Side-chain replacements in a nanobody designed against KaiA

KaiA is a protein of the cyanobacterial circadian clock, and the sequence used here may represent a single domain of it. The site is largely helical and mixes hydrophobic side chains with polar and charged ones.

Target sequence: MRTADRQALLQQLKLDYSHILINYFTPDAPSPEKIDKFINALFCANIPVPQIIEMHMELIDEFSVQLKLEGLSDDTLLDYRLTLIDILAHLCELYRRSVPK

Starting nanobody: QVQLQESGGGLVQAGGSLRLSCAASGRTFDINAMGWFRQAPGKEREFVAAIRLKVGITNYADSVKGRFTISRDNAKNTVYLQMNSLKPEDTAVYYCAAPTSIGPGSSTTYWGQGTQVTVSS

Predicted complex (target, then binder):
């Protein structure tokens, strides 16, 4: 994949992930199918786990800035770590199933 | 789009005062808050103060409460940070910031270019 195409893919993945995080603990929580589609996109694009974590941390920083500017607590952003753990656990299962033996 | 321009930074002795200004231009009707962050060399960026533009509600980092006052002039789309009783630990580049839209899903923040504040002992 060309560098420009990969950067566009990463930006779309970051946007998709931001919507998953925002809605995860709300009545509009993303469906299991939507979350699975995102995880499969990460797997098929061979996105390194460190890059997924960097994406998460960038989003948390962006959310924290906005919450602080609006005078709201950013303590609940720690709960998004549970969403990250869930995504990484499913991604690890995909890699496990892809290994011969 | 929104452009933010800071002014008022400089060199001041400890105990002194400075007033920073941040003027917003462009599509300012979309902005509901403005505020200040600062970053000292080798340190992470930290929140300083913010103001909700329509209602005037303010919030401050604990480290600046009682010494700094944020205010607004909505007619000029400008916020001010009055910094009194300055300490050497207040030395940093001060950045004006405004959220771009409603909610974390559209989480681009407009930033100014920064203005240096240096407090000598």
């Amino acid at each position: 994949m060309r560098t420009a195409d990969r950067q566009a893919l990463l930006q779309q993945l970051k946007l998709d992930y931001s919507h998953i995080l925002i809605n995860y603990f709300t009545p509009d929580a993303p469906s299991p199918e939507k979350i699975d589609k995102f995880i499969n996109a990460l797997f098929c694009a061979n996105i390194p786990v460190p890059q997924i974590i960097e994406m998460h941390m960038e989003l948390i920083d962006e959310f924290s800035v906005q919450l602080k500017l609006e005078g709201l607590s950013d303590d609940t952003l720690l709960d998004y770590r549970l969403t990250l753990i869930d995504i990484l656990a499913h991604l690890c299962e995909l890699y496990r199933r892809s290994v011969p033996k | 789009q929104v452009q933010l321009q800071e002014s008022g930074g400089g060199l001041v002795q400890a105990g002194g005062s400075l007033r920073l200004s941040c003027a917003a231009s462009g599509r300012t009707f979309d902005i509901n808050a403005m505020g200040w962050f600062r970053q000292a060399p080798g340190k992470e960026r930290e929140f300083v103060a913010a103001i909700r533009l329509k209602v005037g509600i303010t919030n401050y980092a604990d480290s600046v409460k009682g010494r700094f006052t944020i205010s607004r002039d909505n007619a000029k789309n400008t916020v001010y940070l009055q910094m009194n009783s300055l300490k050497p630990e207040d030395t940093a580049v001060y950045y004006c910031a405004a959220p771009t839209s409603i909610g974390p899903g559209s989480s681009t923040t407009y930033w100014g270019q920064g203005t240096q504040v240096t407090v000598s002992s």

Numbering runs sequentially along each chain and follows no antibody scheme. Nothing here was made or tested in the laboratory; all structures and outcomes are computed.

At the start, target Leu69 lies against binder Phe37, Ala50, Ala97 and Pro99, and target Val65 against Phe37, Thr109 and Trp111. Binder Arg45 forms a salt bridge with target Asp61, Phe47 meets Lys68, Arg52 meets Glu70, and Pro104 reaches Ile22 and Phe63. Each mutant is compared with the parent sequence, meaning the best design up to that point.

Arg52Pro/Gly103Asn/Ser107Tyr yields a binder predicted to grip the target less firmly than the parent sequence. In CDR3, Tyr107 covers target Ile22, Phe63 and Gln66, whereas serine only grazed Gln66, and position 103 still has no stable contact. However, binder Pro104 leaves Ile22, and proline in CDR2 gives up the contact of Arg52 with target Glu70. These losses may outweigh the added aromatic surface.

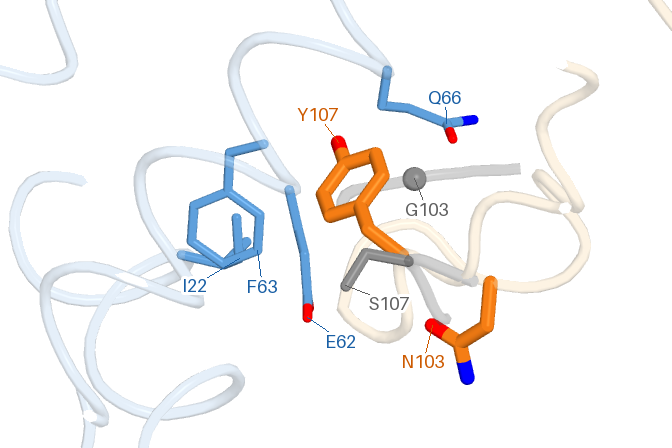
Ser107Tyr and Gly103Asn are shown with target Ile22, Phe63 and Gln66, with old side chains gray, new ones orange and target residues blue. Only one of the repeated predictions is pictured each time, with dashes for its possible hydrogen bonds; the text follows the consensus of the predictions, so the two can differ.

The Asn32Thr/Pro99Leu mutant is predicted to be a better binder and becomes the parent sequence. Proline in CDR3 touched only target Leu69, while the longer leucine also lies against Gln66 and Glu70. Binder Ala33 gains target Leu69 and Asn59 gains Gly71, although Pro104 loses Ile22. Thr32 in CDR1 drops a faint contact with Glu70, so the wider hydrophobic packing of Leu99 is the likelier, though unisolated, source of the gain.

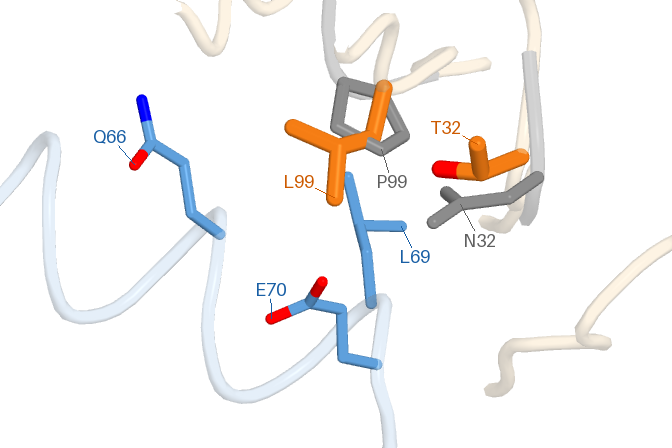
Pro99Leu and Asn32Thr are shown with target Gln66, Leu69 and Glu70.

When Gly35Arg/Asn59Ile/Ser107Thr is introduced, predicted binding declines sharply, and no reliable complex emerges. In the parent, Gly35 of CDR1 just reaches target Leu69, Asn59 of CDR2 rests on Gly71, and Ser107 skims Gln66. Arginine may not fit where glycine was, but there are no new contacts to confirm this.

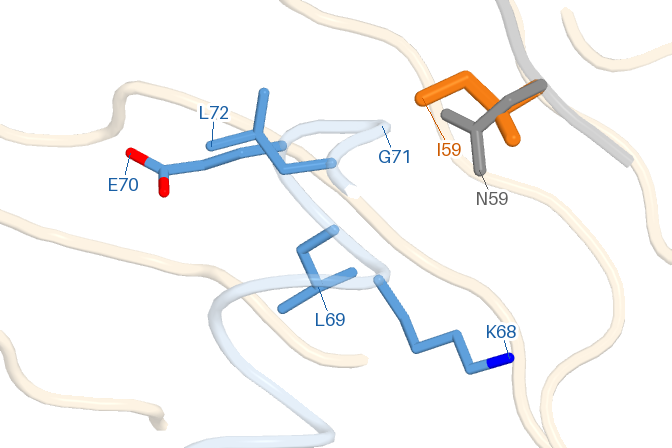
Asn59Ile is overlaid on the parent's pose, with target Leu69, Glu70 and Gly71.

The binder with Arg52Met/Asn59Ser/Ser107Leu should bind far less avidly than the parent sequence, and its placement on the target is uncertain. It removes the positive charge beside target Glu70, shortens the side chain on Gly71 and adds hydrophobic bulk near Gln66. Which change matters most is unresolved.

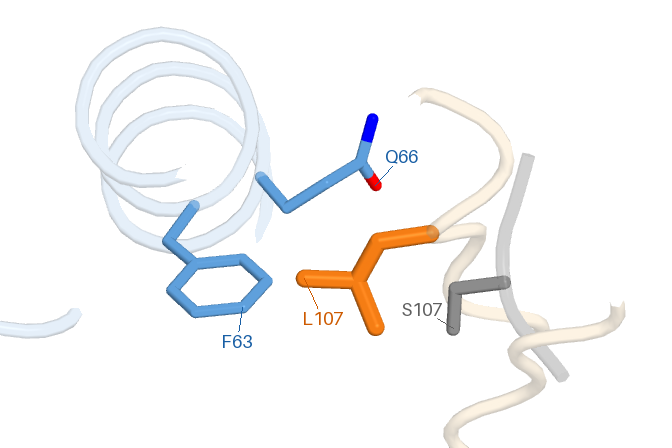
Ser107Leu is shown with target Phe63 and Gln66.

Gly35Leu/Leu99Ile yields a binder expected to grip much less firmly, again without a dependable binding geometry. Both positions border target Leu69 in the parent. Filling the space at 35 and moving the branch point at 99 toward the backbone could each disturb that fit, even though both side chains are hydrophobic.

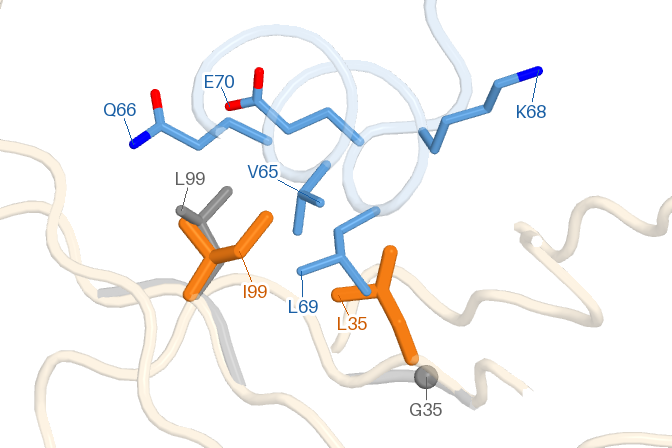
Leu99Ile and Gly35Leu are superimposed on the parent's pose, with target Gln66, Leu69 and Glu70.

The Pro104Gly/Ser106Leu/Ser107Lys mutant is computed to be a better binder, and these CDR3 replacements join the parent sequence. Ser106 had no lasting contact, but Leu106 settles against target Leu15, Ser18, His19 and Ile22 on another helix. Lys107 turns a marginal touch into packing on target Gln66 and Glu70, with a backbone hydrogen bond to Gln66 and a salt bridge to Glu70. Gly104 brushes His19 and Ile22, where proline had no stable contact. A more flexible loop, a hydrophobic anchor and a complementary charge plausibly act together.

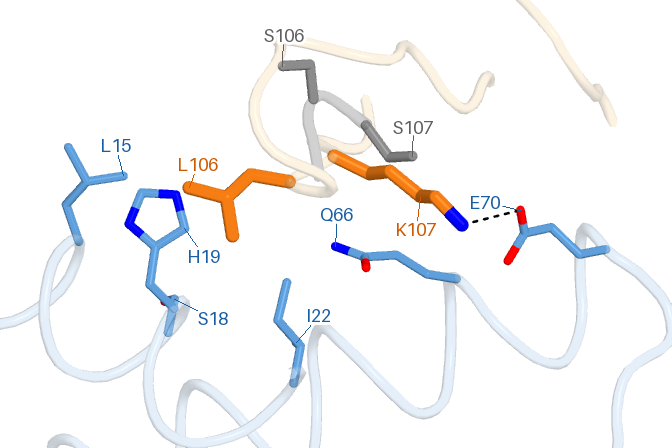
Ser107Lys and Ser106Leu are shown with target Leu15, Ser18, His19, Ile22, Gln66 and Glu70.

With Arg52Asn/Gly105Tyr/Leu106Gln, modelled binding declines. Asn52 stays on target Glu70 and adds a hydrogen bond to its backbone. Polar Gln106, however, keeps none of the leucine's contacts, and Tyr105 loses the glycine's light touch on target Ile22. Binder Lys107 also loses its hydrogen bond to Gln66 and its packing on Glu70, and Thr109 leaves Val65, suggesting that much of CDR3 shifts.

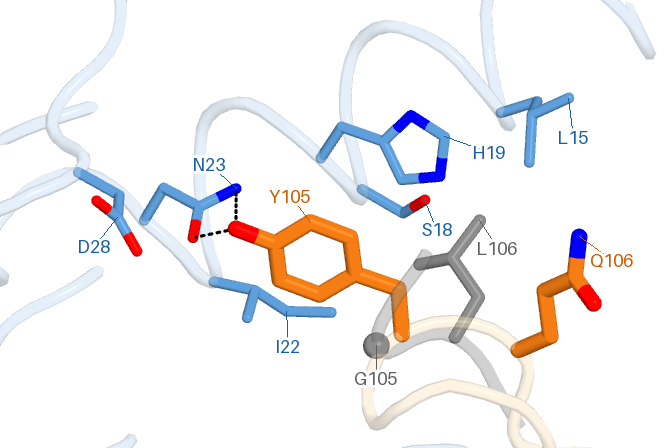
Leu106Gln and Gly105Tyr are shown with target Leu15, Ser18, His19 and Ile22.

The Ala50Arg/Leu99Ile mutant should bind far less avidly than the parent sequence. Arg50 in CDR2 still meets target Leu69, and Ile99 touches the same residues as leucine did. Elsewhere, binder Ala97 loses target Leu69, Asn59 loses Gly71, and Thr109 trades Val65 for a hydrogen bond to Gln66. Crowding around Leu69 is possible, but the contacts only partly explain so large a drop.

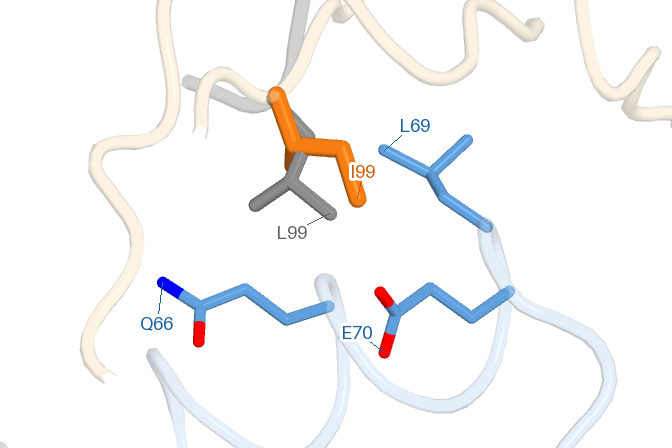
Leu99Ile is shown with target Gln66, Leu69 and Glu70.

Ala50Val/Leu99Tyr/Gly105Glu yields a binder predicted to hold the target much less firmly, with no trustworthy arrangement of the complex. It enlarges side chains that flank target Leu69 and puts an acid where glycine skimmed Ile22. The space around Leu69 may be too tight for this added bulk.

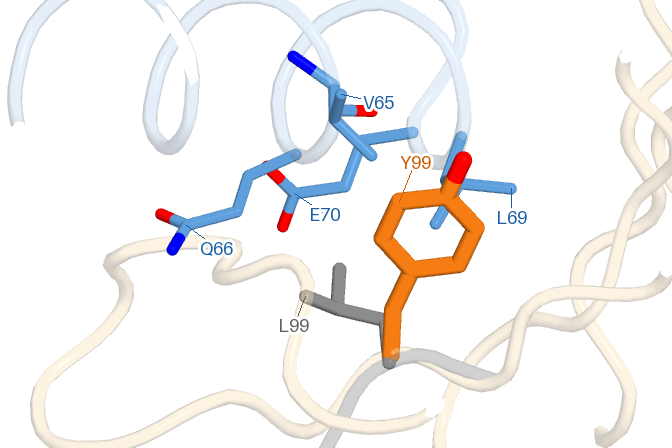
Leu99Tyr is placed on the parent's pose, with target Val65, Gln66, Leu69 and Glu70.

The Leu99Arg/Gly105Pro mutant is predicted to be a far worse binder. Arg99 keeps target Gln66 and Glu70 but loses Leu69. It and binder Arg52 form salt bridges with Glu70, while Lys107 loses its bridge and packing there. Pro105 moves onto target His19, in place of the glycine's faint contact with Ile22, and binder Leu106 exchanges His19 for target Leu59. Extra charge pairing apparently does not compensate for lost hydrophobic packing and a rearranged loop.

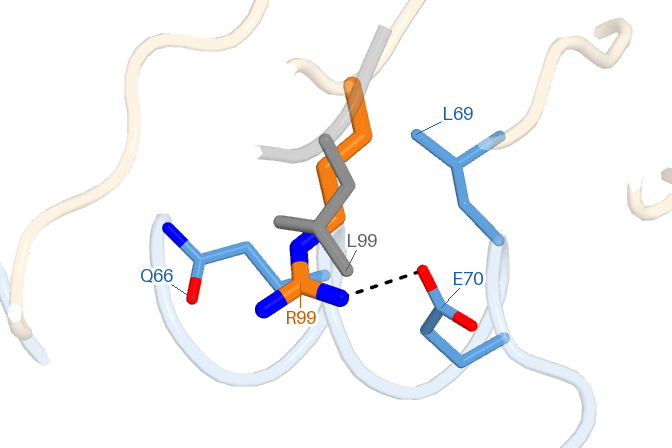
Leu99Arg is shown with target Gln66, Leu69 and Glu70.

When Ala33Trp/Ala97Tyr/Leu99Lys is introduced, computed binding falls steeply, and the binder finds no convincing position. All the replaced residues, in CDR1 and CDR3, lie against target Leu69 in the parent. Large rings and a charged side chain probably leave that leucine no suitable pocket.

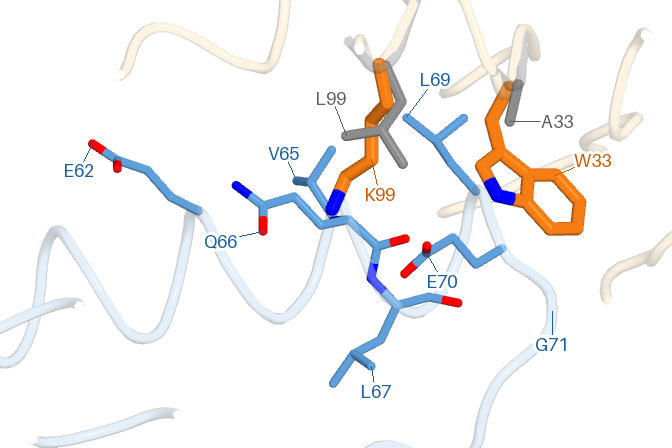
Leu99Lys and Ala33Trp are overlaid on the parent's pose, with target Val65, Gln66, Leu69 and Glu70.

The binder with Arg52Met/Leu99Ala should bind less avidly than the parent sequence. Met52 preserves packing on target Glu70, though without a charge. Ala99 loses Gln66 and Glu70 and only grazes Leu69, which suggests that it leaves empty the space leucine filled.

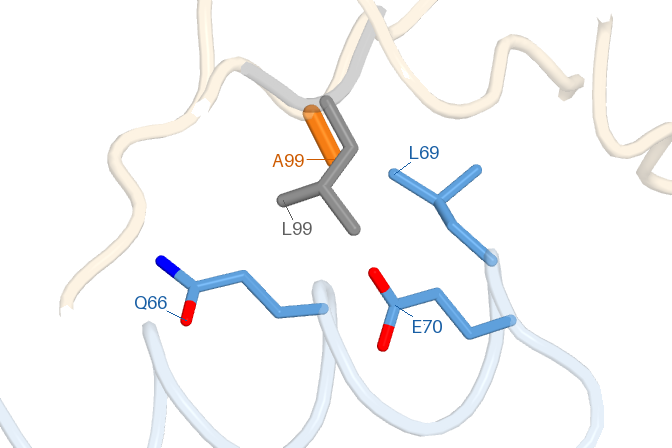
Leu99Ala is shown with target Gln66, Leu69 and Glu70.

Arg52Lys/Asn59Val/Lys107Val yields a binder with a weaker predicted grip. Lys52 adds a salt bridge to the existing contact with target Glu70, and Val59 stays on Gly71. Val107 still touches target Gln66 but loses the hydrogen bond and all contact with Glu70, while binder Leu106 slips off His19. A salt bridge from CDR2 seems not to replace what Lys107 provides in CDR3.

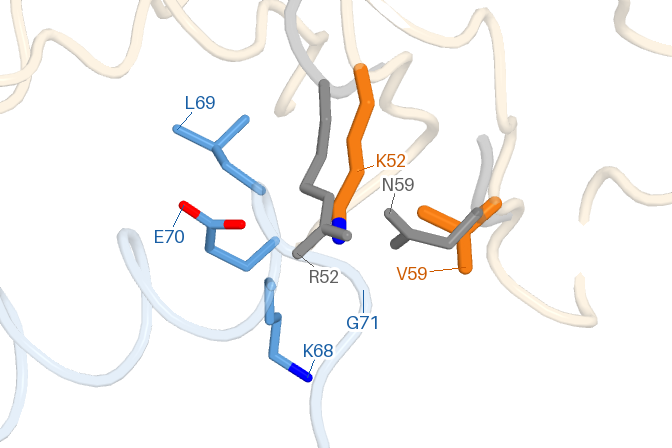
Asn59Val and Arg52Lys are shown with target Leu69, Glu70 and Gly71.

The Gly35Asp/Leu99Met mutant is modelled as a much worse binder, with no well-defined complex. Methionine is a fairly conservative substitute for leucine, whereas aspartate brings a charge close to target Leu69. Every mutant that replaces Gly35 loses a reliable placement, which suggests little room there, although each carries other changes.

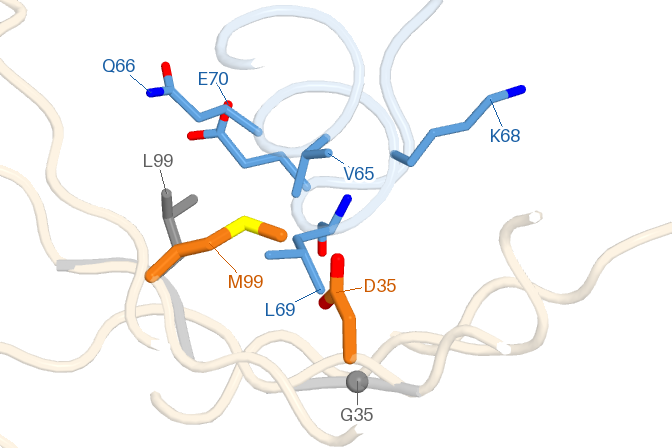
Leu99Met and Gly35Asp are superimposed on the parent's pose, with target Gln66, Leu69 and Glu70.

With Leu106Arg/Lys107Ile, predicted binding declines. Arg106 retains only a slight touch on target Leu15, losing Ser18, His19 and Ile22. Ile107 rests on target Gln66 without the hydrogen bond or any contact with Glu70. The order of charge and hydrophobicity along the loop appears to matter, since this mutant reverses it.

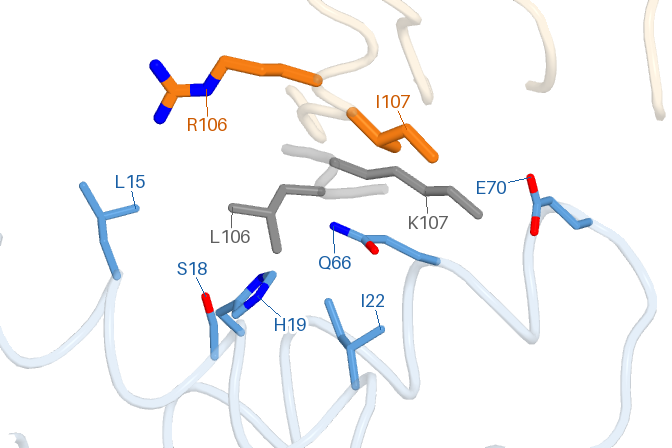
Lys107Ile and Leu106Arg are shown with target Leu15, His19, Ile22, Gln66 and Glu70.

The Ala97Val/Leu106Ile mutant should bind less avidly than the parent sequence. Val97 keeps the alanine's contact with target Leu69, but Ile106 has no stable hold on the helix that leucine covered. Binder Lys107 loses its hydrogen bond to Gln66 and its packing on Glu70, and Thr109 leaves Val65. Either side chain, both branched near the backbone, could displace the loop, so hydrophobicity alone seems insufficient.

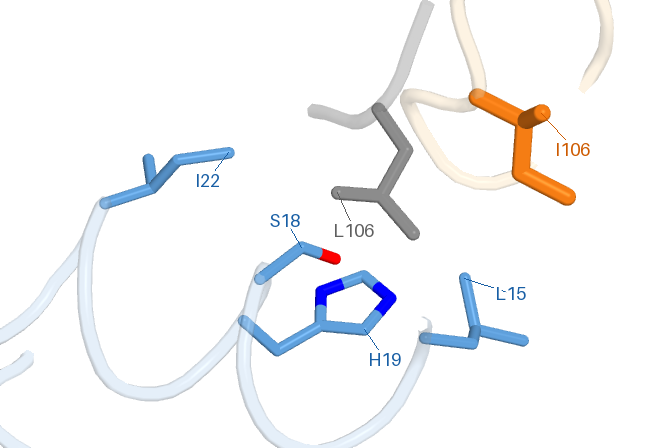
Leu106Ile is shown with target Leu15, Ser18, His19 and Ile22.

Ile31Thr/Ala33Asn/Thr108Lys yields a binder predicted to grip about as firmly as the parent sequence, which is retained. Asn33 keeps target Leu69, hydrogen-bonds to its backbone and adds Glu70, while binder Arg52 loses Glu70, so gain and loss may cancel. Position 31 stays free of steady contacts, and position 108 still only skims target Gln66.

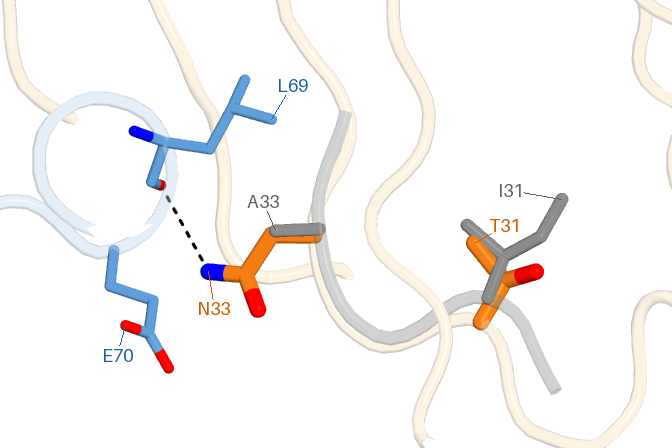
Ala33Asn and Ile31Thr are shown with target Leu69 and Glu70.

The best design overall carries Asn32Thr/Pro99Leu/Pro104Gly/Ser106Leu/Ser107Lys. It is predicted to bind far better than the starting nanobody, with moderate confidence in the modelled interface.

Final nanobody: QVQLQESGGGLVQAGGSLRLSCAASGRTFDITAMGWFRQAPGKEREFVAAIRLKVGITNYADSVKGRFTISRDNAKNTVYLQMNSLKPEDTAVYYCAALTSIGGGLKTTYWGQGTQVTVSS

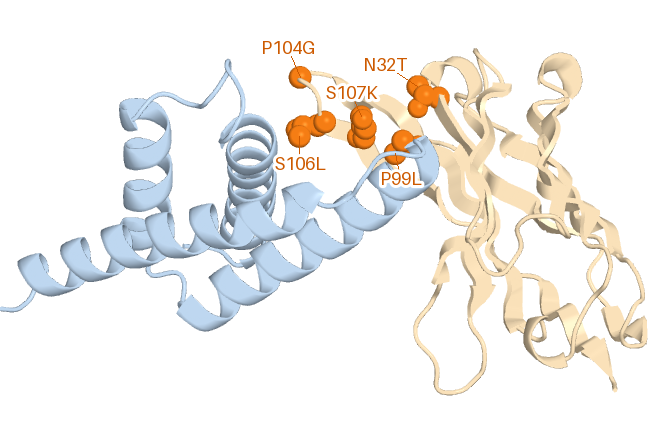
The whole final complex is shown with the target pale blue, the binder pale orange and the side chains that differ from the start as orange spheres.

The predictions favor a close, hydrophobic enclosure of target Leu69, with leucine at binder position 99, glycine at 35 and small residues at 50 and 97; position 33 appears to accept alanine or asparagine. They also favor leucine at 106 against the target helix from Leu15 to Ile22, glycines just before it, and lysine at 107 to engage Gln66 and Glu70. Binder Arg52 and Asn59 meet target Glu70 and Gly71, and Thr109 meets Val65. The framework, never varied here, supplies Phe37 and Trp111 on target Val65, Phe47 on Lys68 and Arg45 opposite Asp61.

The computed results argue against bulk or charge around target Leu69, isoleucine in place of either key leucine, polar residues at binder position 106, and hydrophobic substitutes for Lys107. Because every mutant combines replacements, these preferences are inferences from recurring patterns.